# Mutating a nanobody against TsaE

The target is the tRNA threonylcarbamoyladenosine biosynthesis protein TsaE from Bacteroidota.

Target sequence: MEKQIQYQSLEQLPEVAAQITEFGKSELVWLFEGQMGAGKTTLIKALCANWGVTNHVQSPTFSIVNEYITETKETLYHFDFYRLKNEVEAMDMGVEEYFDSGNYCFVEWPSKIENLWPLNYLSIEISVQTDGSRLIILKKN

Starting nanobody, numbered sequentially along the chain: DVQLQASGGGSVQAGGSLRLSCVASQNIFRFFFMGWYRQVPGSQRERVALIIIGGIDYAGSVEGRFTISRDNAKNSIYLQMNNLKPEDSAVYYCRAYDFEEYWGQGTQVTVSS

Co-folded model of the target and the binder:
């Protein structure tokens, strides 16, 4: 199943985040694909904000994973595998336990751990269009 | 720049009602959430009610008595406060978030026995 969303400005992000959440809420592991600068971290900030997370949401470049607690006391995990050296490093930090935790996991640079992806996930691909707008392609697996 | 103006506070007897309003200087569709917080002197601000796209959240102490609502056309949120108790006395602040935090000026609510 696939859905496409296009947006031109940050003002549209609350509605974009709501549409993504409605489409993908049945999947706990969300894999964010896109080139550097396409807007992955900004989109993650928007999704977290829709769960009432106002803590400093930023990519966990050195820690690999950040934990956020929502205003309604739910836990979100945010991964950034950009600097990951190999999949063994992800296994050593227990990534599979996070994916099996029952909490939402937002994963940047998921291709770095392609062999560790769960059977069920939401794929979120974001790209910059020629007119400067963003296209988001959503797929459930 | 975004400005929030809270109003509607006042004095009321216990069991009474008040309606707070918060008007934004810009389109509130841009905010990920808006809400109401309150503060008594010497304490931290505490959450009263939030409107989040995924739903509405109330503090346990006000659930069933307070109702938050939003009017996009008027760039406003409201807090209908029913069955007020003396412990609801506080300065009430509205909050909005769009990657930046915005707080309104407070409006005083005083509930007497």
């Amino acid at each position: 199943m696939e859905k496409q969303i296009q947006y031109q400005s940050l003002e549209q992000l609350p509605e974009v985040a709501a549409q993504i959440t409605e489409f993908g809420k049945s999947e706990l592991v969300w894999l964010f694909e896109g080139q550097m600068g396409a807007g992955k971290t900004t989109l993650i900030k928007a999704l977290c904000a829709n769960w009432g997370v106002t803590n400093h949401v930023q990519s966990p470049t050195f820690s690999i994973v950040n934990e956020y607690i929502t205003e309604t006391k739910e836990t979100l995990y945010h991964f950034d595998f950009y600097r990951l050296k190999n999949e063994v490093e992800a296994m050593d930090m227990g990534v599979e336990e996070y994916f099996d935790s029952g909490n939402y996991c937002f994963v940047e640079w998921p291709s770095k751990i392609e062999n560790l992806w769960p059977l069920n996930y939401l794929s979120i691909e974001i790209s910059v269009q020629t007119d400067g707008s963003r296209l988001i392609i959503l797929k459930k697996n | 720049d975004v400005q929030l103006q809270a109003s509607g506070g006042g004095s009321v007897q216990a069991g009474g009602s008040l309606r707070l309003s918060c008007v934004a200087s810009q389109n509130i569709f841009r905010f990920f959430f808006m809400g109401w917080y309150r503060q008594v002197p010497g304490s931290q601000r505490e959450r009263v009610a939030l409107i989040i796209i995924g739903g509405i959240d109330y503090a346990g102490s006000v659930e069933g008595r307070f109702t938050i609502s939003r009017d996009n056309a008027k760039n406003s949120i409201y807090l209908q406060m029913n069955n007020l108790k003396p412990e609801d006395s506080a300065v009430y602040y509205c909050r909005a978030y769009d990657f930046e935090e915005y707080w309104g000026q407070g409006t005083q609510v005083t509930v007497s026995s």

All structures and binding outcomes here are computational predictions, and none has been measured.

## Ile28Leu

Should Ile28Leu bind worse than the starting nanobody? No, it is predicted to bind better, and it becomes the incumbent. Neither isomer makes steady contact with the target from this CDR1 position. Over in CDR2, Ile53 gains contact with the target's Thr21, so the benefit may be indirect.

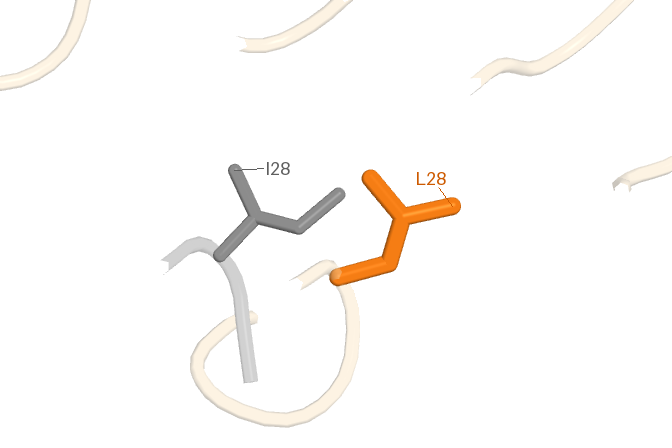
Ile28Leu has no target residue near enough to draw; close-ups show old side chains in gray, new ones in orange and target residues in blue. Throughout, dashed lines are the polar contacts of just the one model drawn; the text follows the consensus of the predictions, so the two can differ.

## Ile53Val and Glu101Asp

Could Ile53Val with Glu101Asp boost binding? Yes, the model predicts a gain, and both carry forward. The shorter valine gives up the target's Ala18 but still nestles against Thr21, Asn50 and Trp51, keeping its backbone hydrogen bond to Asn50. In CDR3, Glu101 only grazes the target's Thr54, and aspartate makes no lasting contact. Either shortening could be responsible.

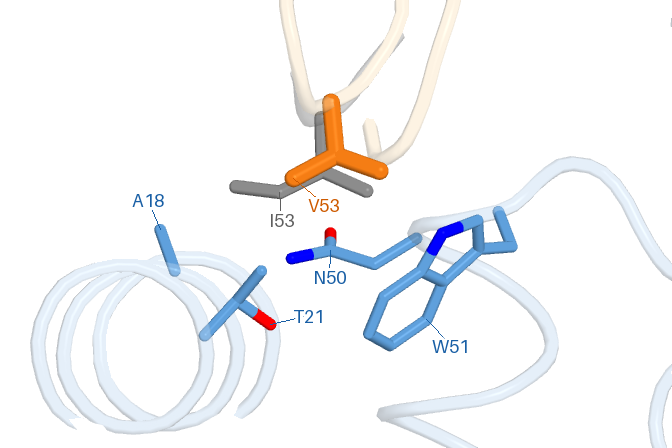
Ile53Val beside the target's Ala18, Thr21, Asn50 and Trp51.

## Phe33His and Phe99Asp

Would Phe33His with Phe99Asp bind more weakly than the incumbent, or more strongly? Far more weakly, by prediction, so the incumbent stays. Phe33 in CDR1 covers the target's Gly52, Thr54 and Glu71, while Phe99 in CDR3 rests against Lys45 and Ala46. The mutant cannot be placed reliably on the target, perhaps because polar side chains replace both greasy rings.

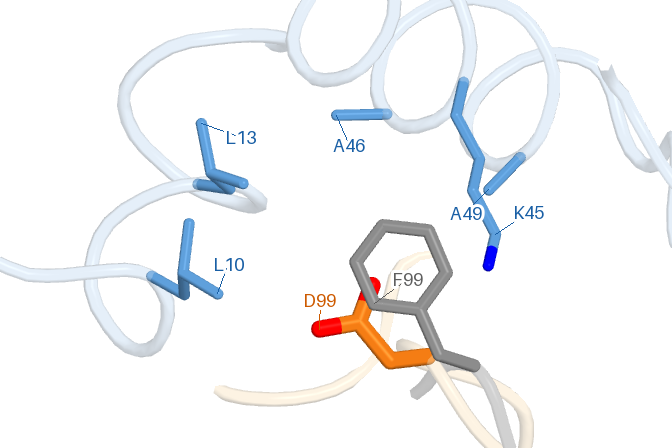
Phe99Asp overlaid on the earlier pose, near the target's Leu13, Lys45, Ala46 and Ala49.

## Phe31Trp and Phe99Asp

Is Phe31Trp with Phe99Asp bad news? Yes, predicted binding suffers badly, no dependable pose emerges, and both are dropped. Phe31 in CDR1 only brushes the target's Pro14, so suspicion falls on the recurring Phe99Asp, although tryptophan's bulk could contribute. Aspartate might seem a natural partner for the target's Lys45, but it sacrifices the ring's nonpolar surface.

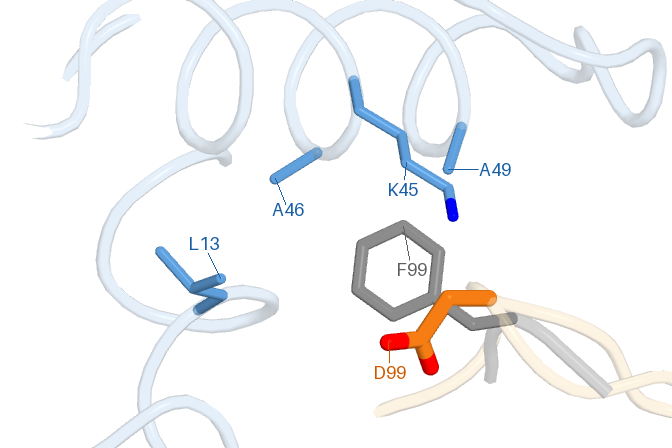
Phe99Asp overlaid on the earlier pose, with the target's Leu13, Lys45, Ala46 and Ala49.

## Phe29Ser and Ile52Thr

Does Phe29Ser with Ile52Thr count as a gain? Yes, computed binding improves, making this the new incumbent. In CDR1, Phe29 just skims the target's Pro14, and serine skims Pro14 and Glu15. In CDR2, threonine preserves isoleucine's contact with the target's Trp51, while nearby Leu50 now reaches the target's Glu71. Both mutations seem to shed hydrophobic bulk the interface does not need.

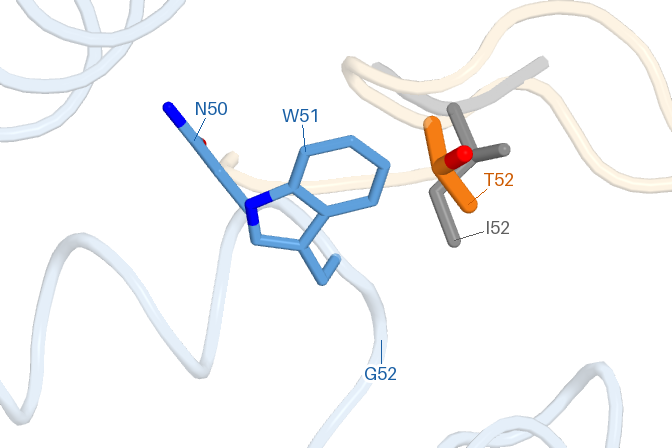
Ile52Thr next to the target's Asn50, Trp51 and Gly52.

## Phe31Leu and Phe33Thr

Should we expect Phe31Leu with Phe33Thr to bind worse than the incumbent? Yes, far worse in the prediction, and neither is kept. The model finds no convincing arrangement for the complex. Phe31 is peripheral, whereas Phe33 spreads across the target's Gly52, Thr54 and Glu71, a stretch that little threonine probably cannot cover.

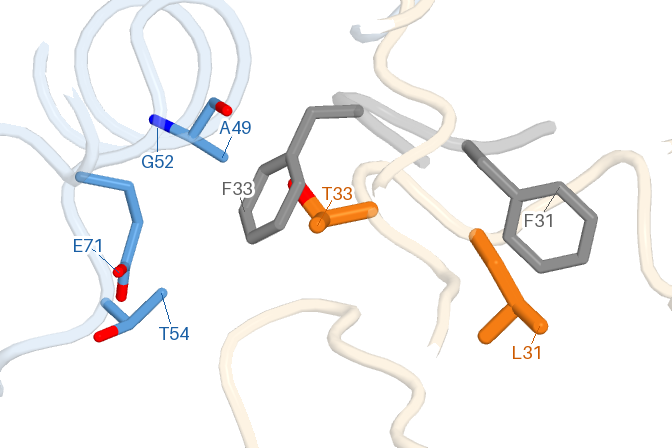
Phe33Thr and Phe31Leu, with the target's Ala49, Gly52, Thr54 and Glu71.

## Phe31Leu and Asp98Asn

Could Phe31Leu with Asp98Asn strengthen binding? Yes, it is predicted to, and this mutant takes over. Leucine grazes the target's Pro14 as phenylalanine did, and CDR3 position 98 has no stable contact either way. The nanobody's Arg30 gains a salt bridge to the target's Glu11, a plausible source of the benefit, though Phe33 loses touch with Glu71. Since Leu31 is acceptable here, Phe33Thr probably explains the previous loss.

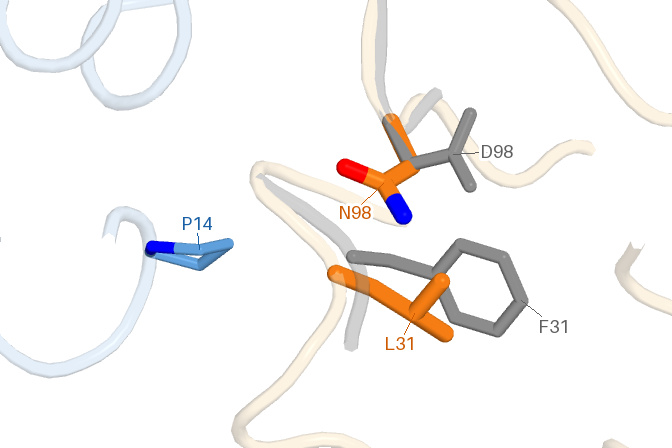
Phe31Leu and Asp98Asn, with the target's Pro14.

## Val53Ser and Asp57Tyr

Would Val53Ser with Asp57Tyr weaken binding or tighten it? The prediction is much weaker binding, so the incumbent holds. Serine touches the target's Ala18 and Asn50 but loses Thr21, Trp51 and the backbone hydrogen bond, suggesting that this spot prefers a nonpolar side chain. Tyrosine, also in CDR2, meets the target's Thr72 as aspartate did. The framework's Tyr37 loses its hydrogen bond to the target's Glu71 too.

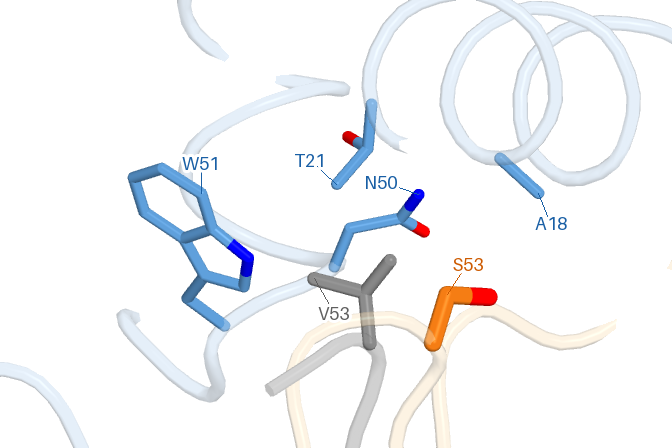
Val53Ser among the target's Ala18, Thr21, Asn50 and Trp51.

## Thr52Ile and Gly54Phe

Does Thr52Ile with Gly54Phe spell trouble? Yes, modelled binding falls, and the pair is discarded. In CDR2, Gly54 hardly reaches the target's Trp51, while phenylalanine engages Thr21, Trp51 and Tyr104. Yet the restored Ile52 makes only glancing contacts, and the nanobody's Val53 loses its backbone hydrogen bond to the target's Asn50. The added bulk may cost the loop its close fit.

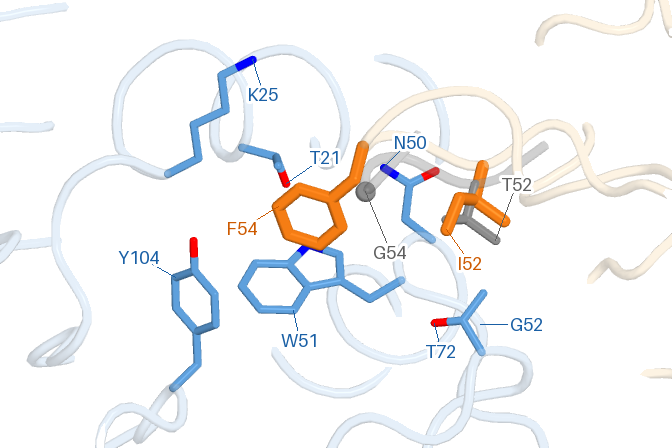
Gly54Phe and Thr52Ile near the target's Thr21, Asn50, Trp51 and Tyr104.

## Asp57Glu and Tyr97Trp

Is Asp57Glu with Tyr97Trp a gain-of-binding mutant? No, it shows a large predicted loss and is set aside. Asp57 lies against the target's Thr72, and Tyr97 in CDR3 against Ala49 and Thr54. Both swaps keep the general chemistry but add size. Crowding is possible, though the mutant's placement is too uncertain to tell.

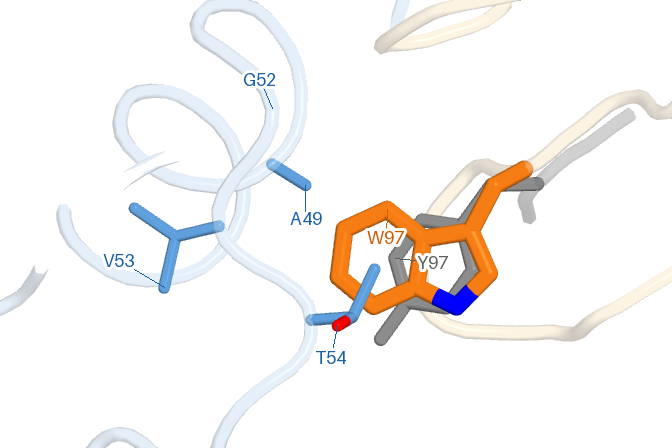
Tyr97Trp overlaid on the earlier pose, by the target's Ala49, Gly52, Val53 and Thr54.

## Thr52Met

Should Thr52Met bind less well than the incumbent? Yes, far less well by computation, so threonine stays. Methionine still contacts the target's Trp51, but the neighboring Val53 loses both Trp51 and its backbone hydrogen bond to the target's Asn50. The nanobody's Phe32 also loses Asn50. A new hydrogen bond from Ser29 to the target's Glu15 does not compensate. The long side chain seems to unseat CDR2.

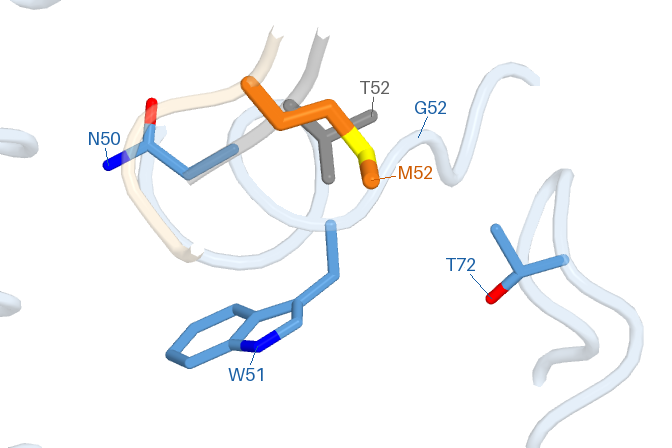
Thr52Met beside the target's Asn50, Trp51, Gly52 and Thr72.

## Ser29His and Phe99Val

Might Ser29His with Phe99Val improve binding? No, predicted binding drops sharply, the docking becomes unreliable, and neither survives. Ser29 sits at the fringe, by the target's Pro14 and Glu15, while Phe99 now spans Lys45, Ala46 and Ala49. Valine is hydrophobic but probably too short to cover that helical surface, making it the likelier cause.

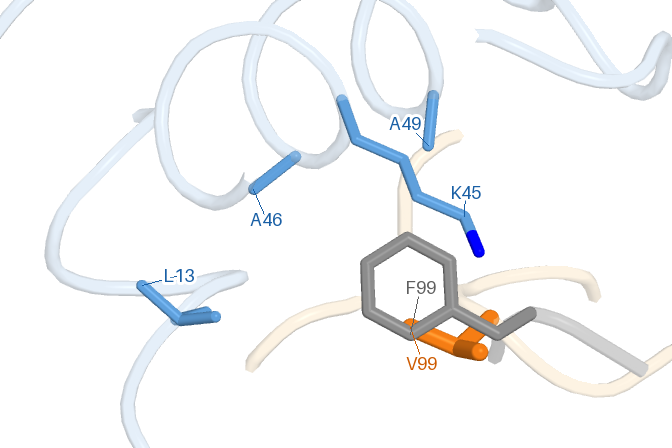
Phe99Val overlaid on the earlier pose, facing the target's Leu13, Lys45, Ala46 and Ala49.

## Phe32Pro and Phe99Trp

Is Phe32Pro with Phe99Trp weaker or stronger than the incumbent? Much weaker, the model says, and the incumbent remains. Phe32 in CDR1 bridges two target helices, touching Leu13 and Pro14 on one and Ala46, Ala49 and Asn50 on the other. Proline removes that ring and constrains the backbone, while tryptophan may overfill Phe99's space. No trustworthy pose results, and the effects cannot be separated.

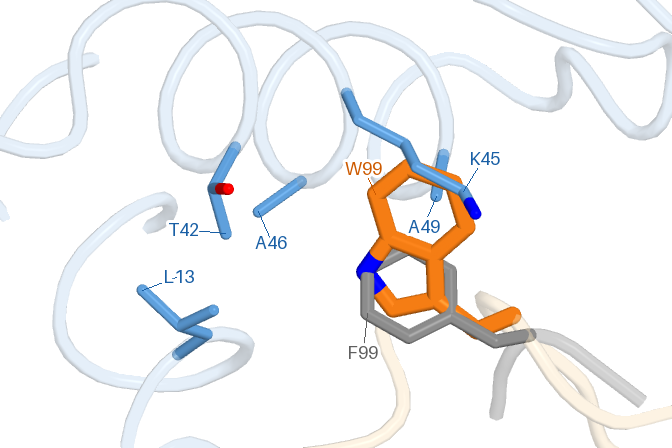
Phe99Trp overlaid on the earlier pose, near the target's Thr42, Lys45, Ala46 and Ala49.

## Val53Ile and Gly54Leu

Is Val53Ile with Gly54Leu bad for binding? Yes, the computed result is worse, and both are rejected. Isoleucine keeps valine's contacts with the target's Thr21, Asn50 and Trp51, and leucine leans on Trp51 more than glycine does, but the backbone hydrogen bond to Asn50 disappears. Ile53 made that bond earlier alongside Gly54, which hints that losing glycine's flexibility matters.

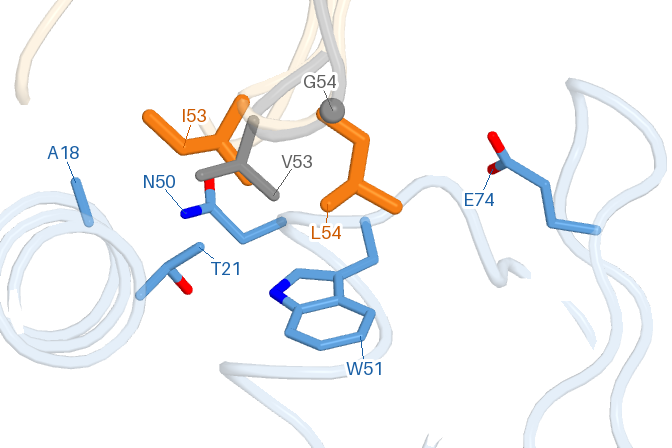
Val53Ile and Gly54Leu with the target's Ala18, Thr21, Asn50 and Trp51.

## Arg30Gly and Asp57Val

Should Arg30Gly with Asp57Val be considered a gain? No, it is predicted to lose heavily and goes no further. Glycine in CDR1 cannot make arginine's salt bridge to the target's Glu11, though Val57 still meets Thr72. The framework's Tyr37 and Arg47 lose their hydrogen bonds to the target's Glu71. Arg47 forms a salt bridge with it instead, but also approaches the target's positively charged Lys73. Either mutation could drive the loss.

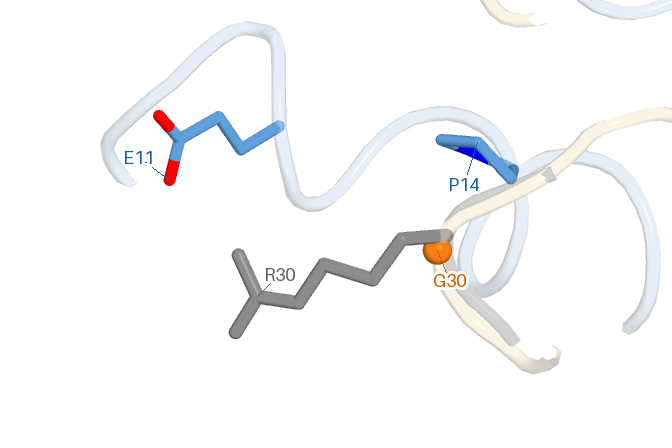
Arg30Gly near the target's Glu11 and Pro14.

## Val53Ile and Phe99Ile

Would Val53Ile with Phe99Ile fall short of the incumbent? Yes, by a wide predicted margin, so nothing changes. The model cannot settle on a binding mode. Isoleucine at 53 sat against the target's Asn50 and Trp51 in earlier designs, which points toward Phe99Ile. A branched chain may be a poor substitute for a flat ring over the target's Lys45, Ala46 and Ala49.

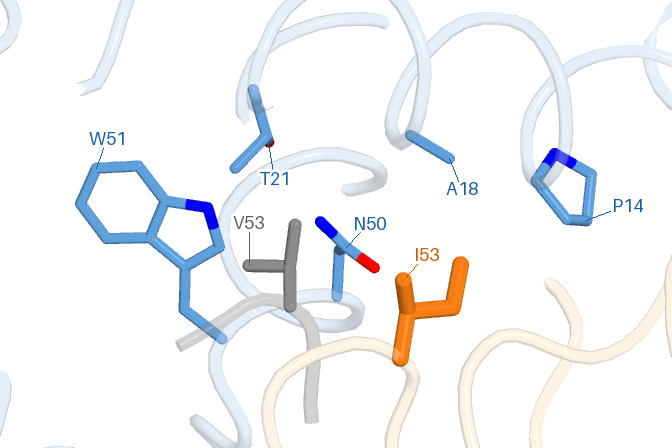
Val53Ile alongside the target's Ala18, Thr21, Asn50 and Trp51.

## Phe32Leu

Could Phe32Leu boost binding? No, predicted binding is far weaker, and phenylalanine stays. This mutation alone leaves the nanobody without a credible position on the target. Leucine is greasy too, but apparently lacks the breadth to span from the target's Leu13 and Pro14 across to Ala46, Ala49 and Asn50.

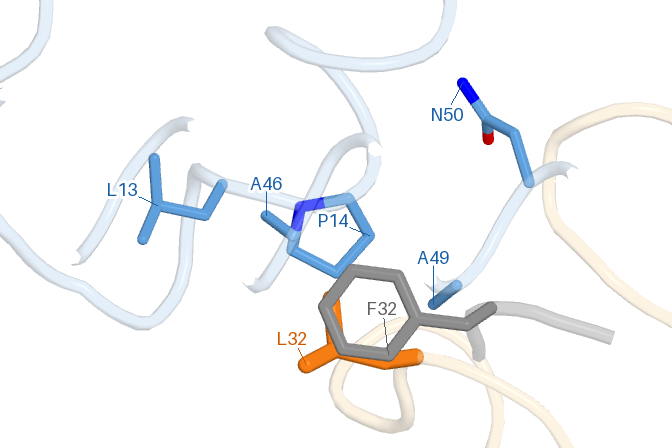
Phe32Leu amid the target's Leu13, Pro14, Ala46, Ala49 and Asn50.

## Ser29Asp and Phe33Tyr

Would Ser29Asp with Phe33Tyr loosen binding or tighten it? It should loosen it greatly, according to the model, and is not kept. Tyrosine retains the target's Thr54 but trades Gly52 for Ala49. The pose shifts, and the nanobody's Tyr37 and Arg47 lose their hydrogen bonds to the target's Glu71. The extra hydroxyl may not fit, or Asp29 may be repelled by the target's Glu15, which it no longer brushes.

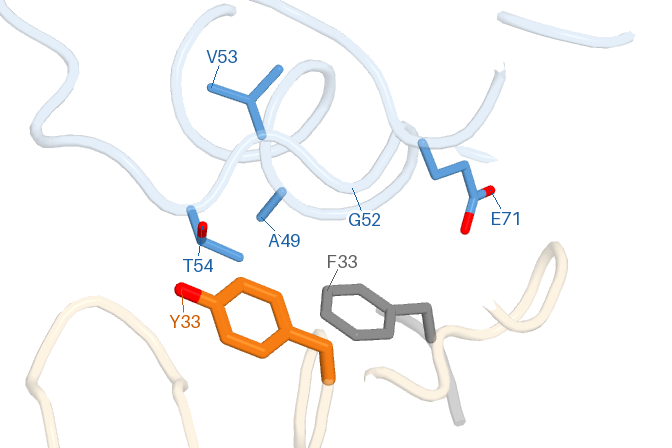
Phe33Tyr with the target's Ala49, Gly52, Thr54 and Glu71.

## What the predictions favor

The best design carries Ile28Leu, Phe29Ser, Phe31Leu, Ile52Thr, Ile53Val, Asp98Asn and Glu101Asp. Its interface is confidently modelled, and it is predicted to bind far better than the starting nanobody.

Final sequence: DVQLQASGGGSVQAGGSLRLSCVASQNLSRLFFMGWYRQVPGSQRERVALITVGGIDYAGSVEGRFTISRDNAKNSIYLQMNNLKPEDSAVYYCRAYNFEDYWGQGTQVTVSS

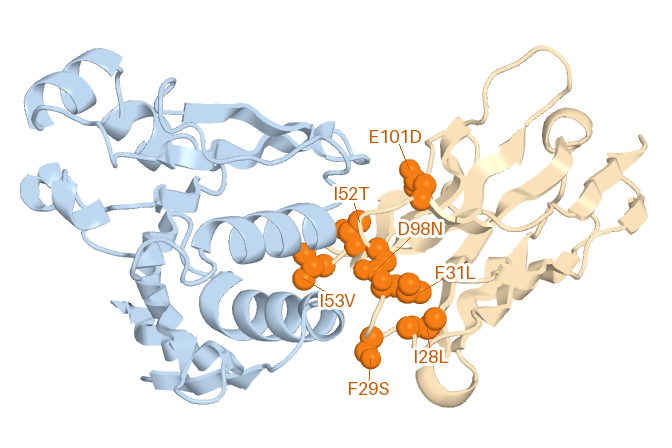
The final complex, with the target in pale blue, the nanobody in pale orange and the side chains that differ from the start as orange spheres.

The predictions favor keeping the nanobody's aromatic core: Phe32 between the target's helices, Phe33 over Gly52 and Thr54, Tyr97 against Ala49 and Thr54, and Phe99 along Lys45, Ala46 and Ala49. Every mutant that alters one of these rings fares far worse, though only Phe32Leu is tested alone.

In CDR2 they favor compact residues: Thr52 against the target's Trp51, nonpolar Val53 with its backbone hydrogen bond to Asn50, and Gly54 beside it. Around the edge, the preferred design pairs Arg30 with the target's Glu11, rests Asp57 on Thr72, and holds Glu71 through hydrogen bonds from Tyr37 and Arg47 and a salt bridge from Arg95.

Predicted gains come from conservative or smaller side chains, mostly at the margins. The changes to avoid are replacing the core rings, even with similar residues, and adding CDR2 bulk that sacrifices the backbone hydrogen bond to the target's Asn50.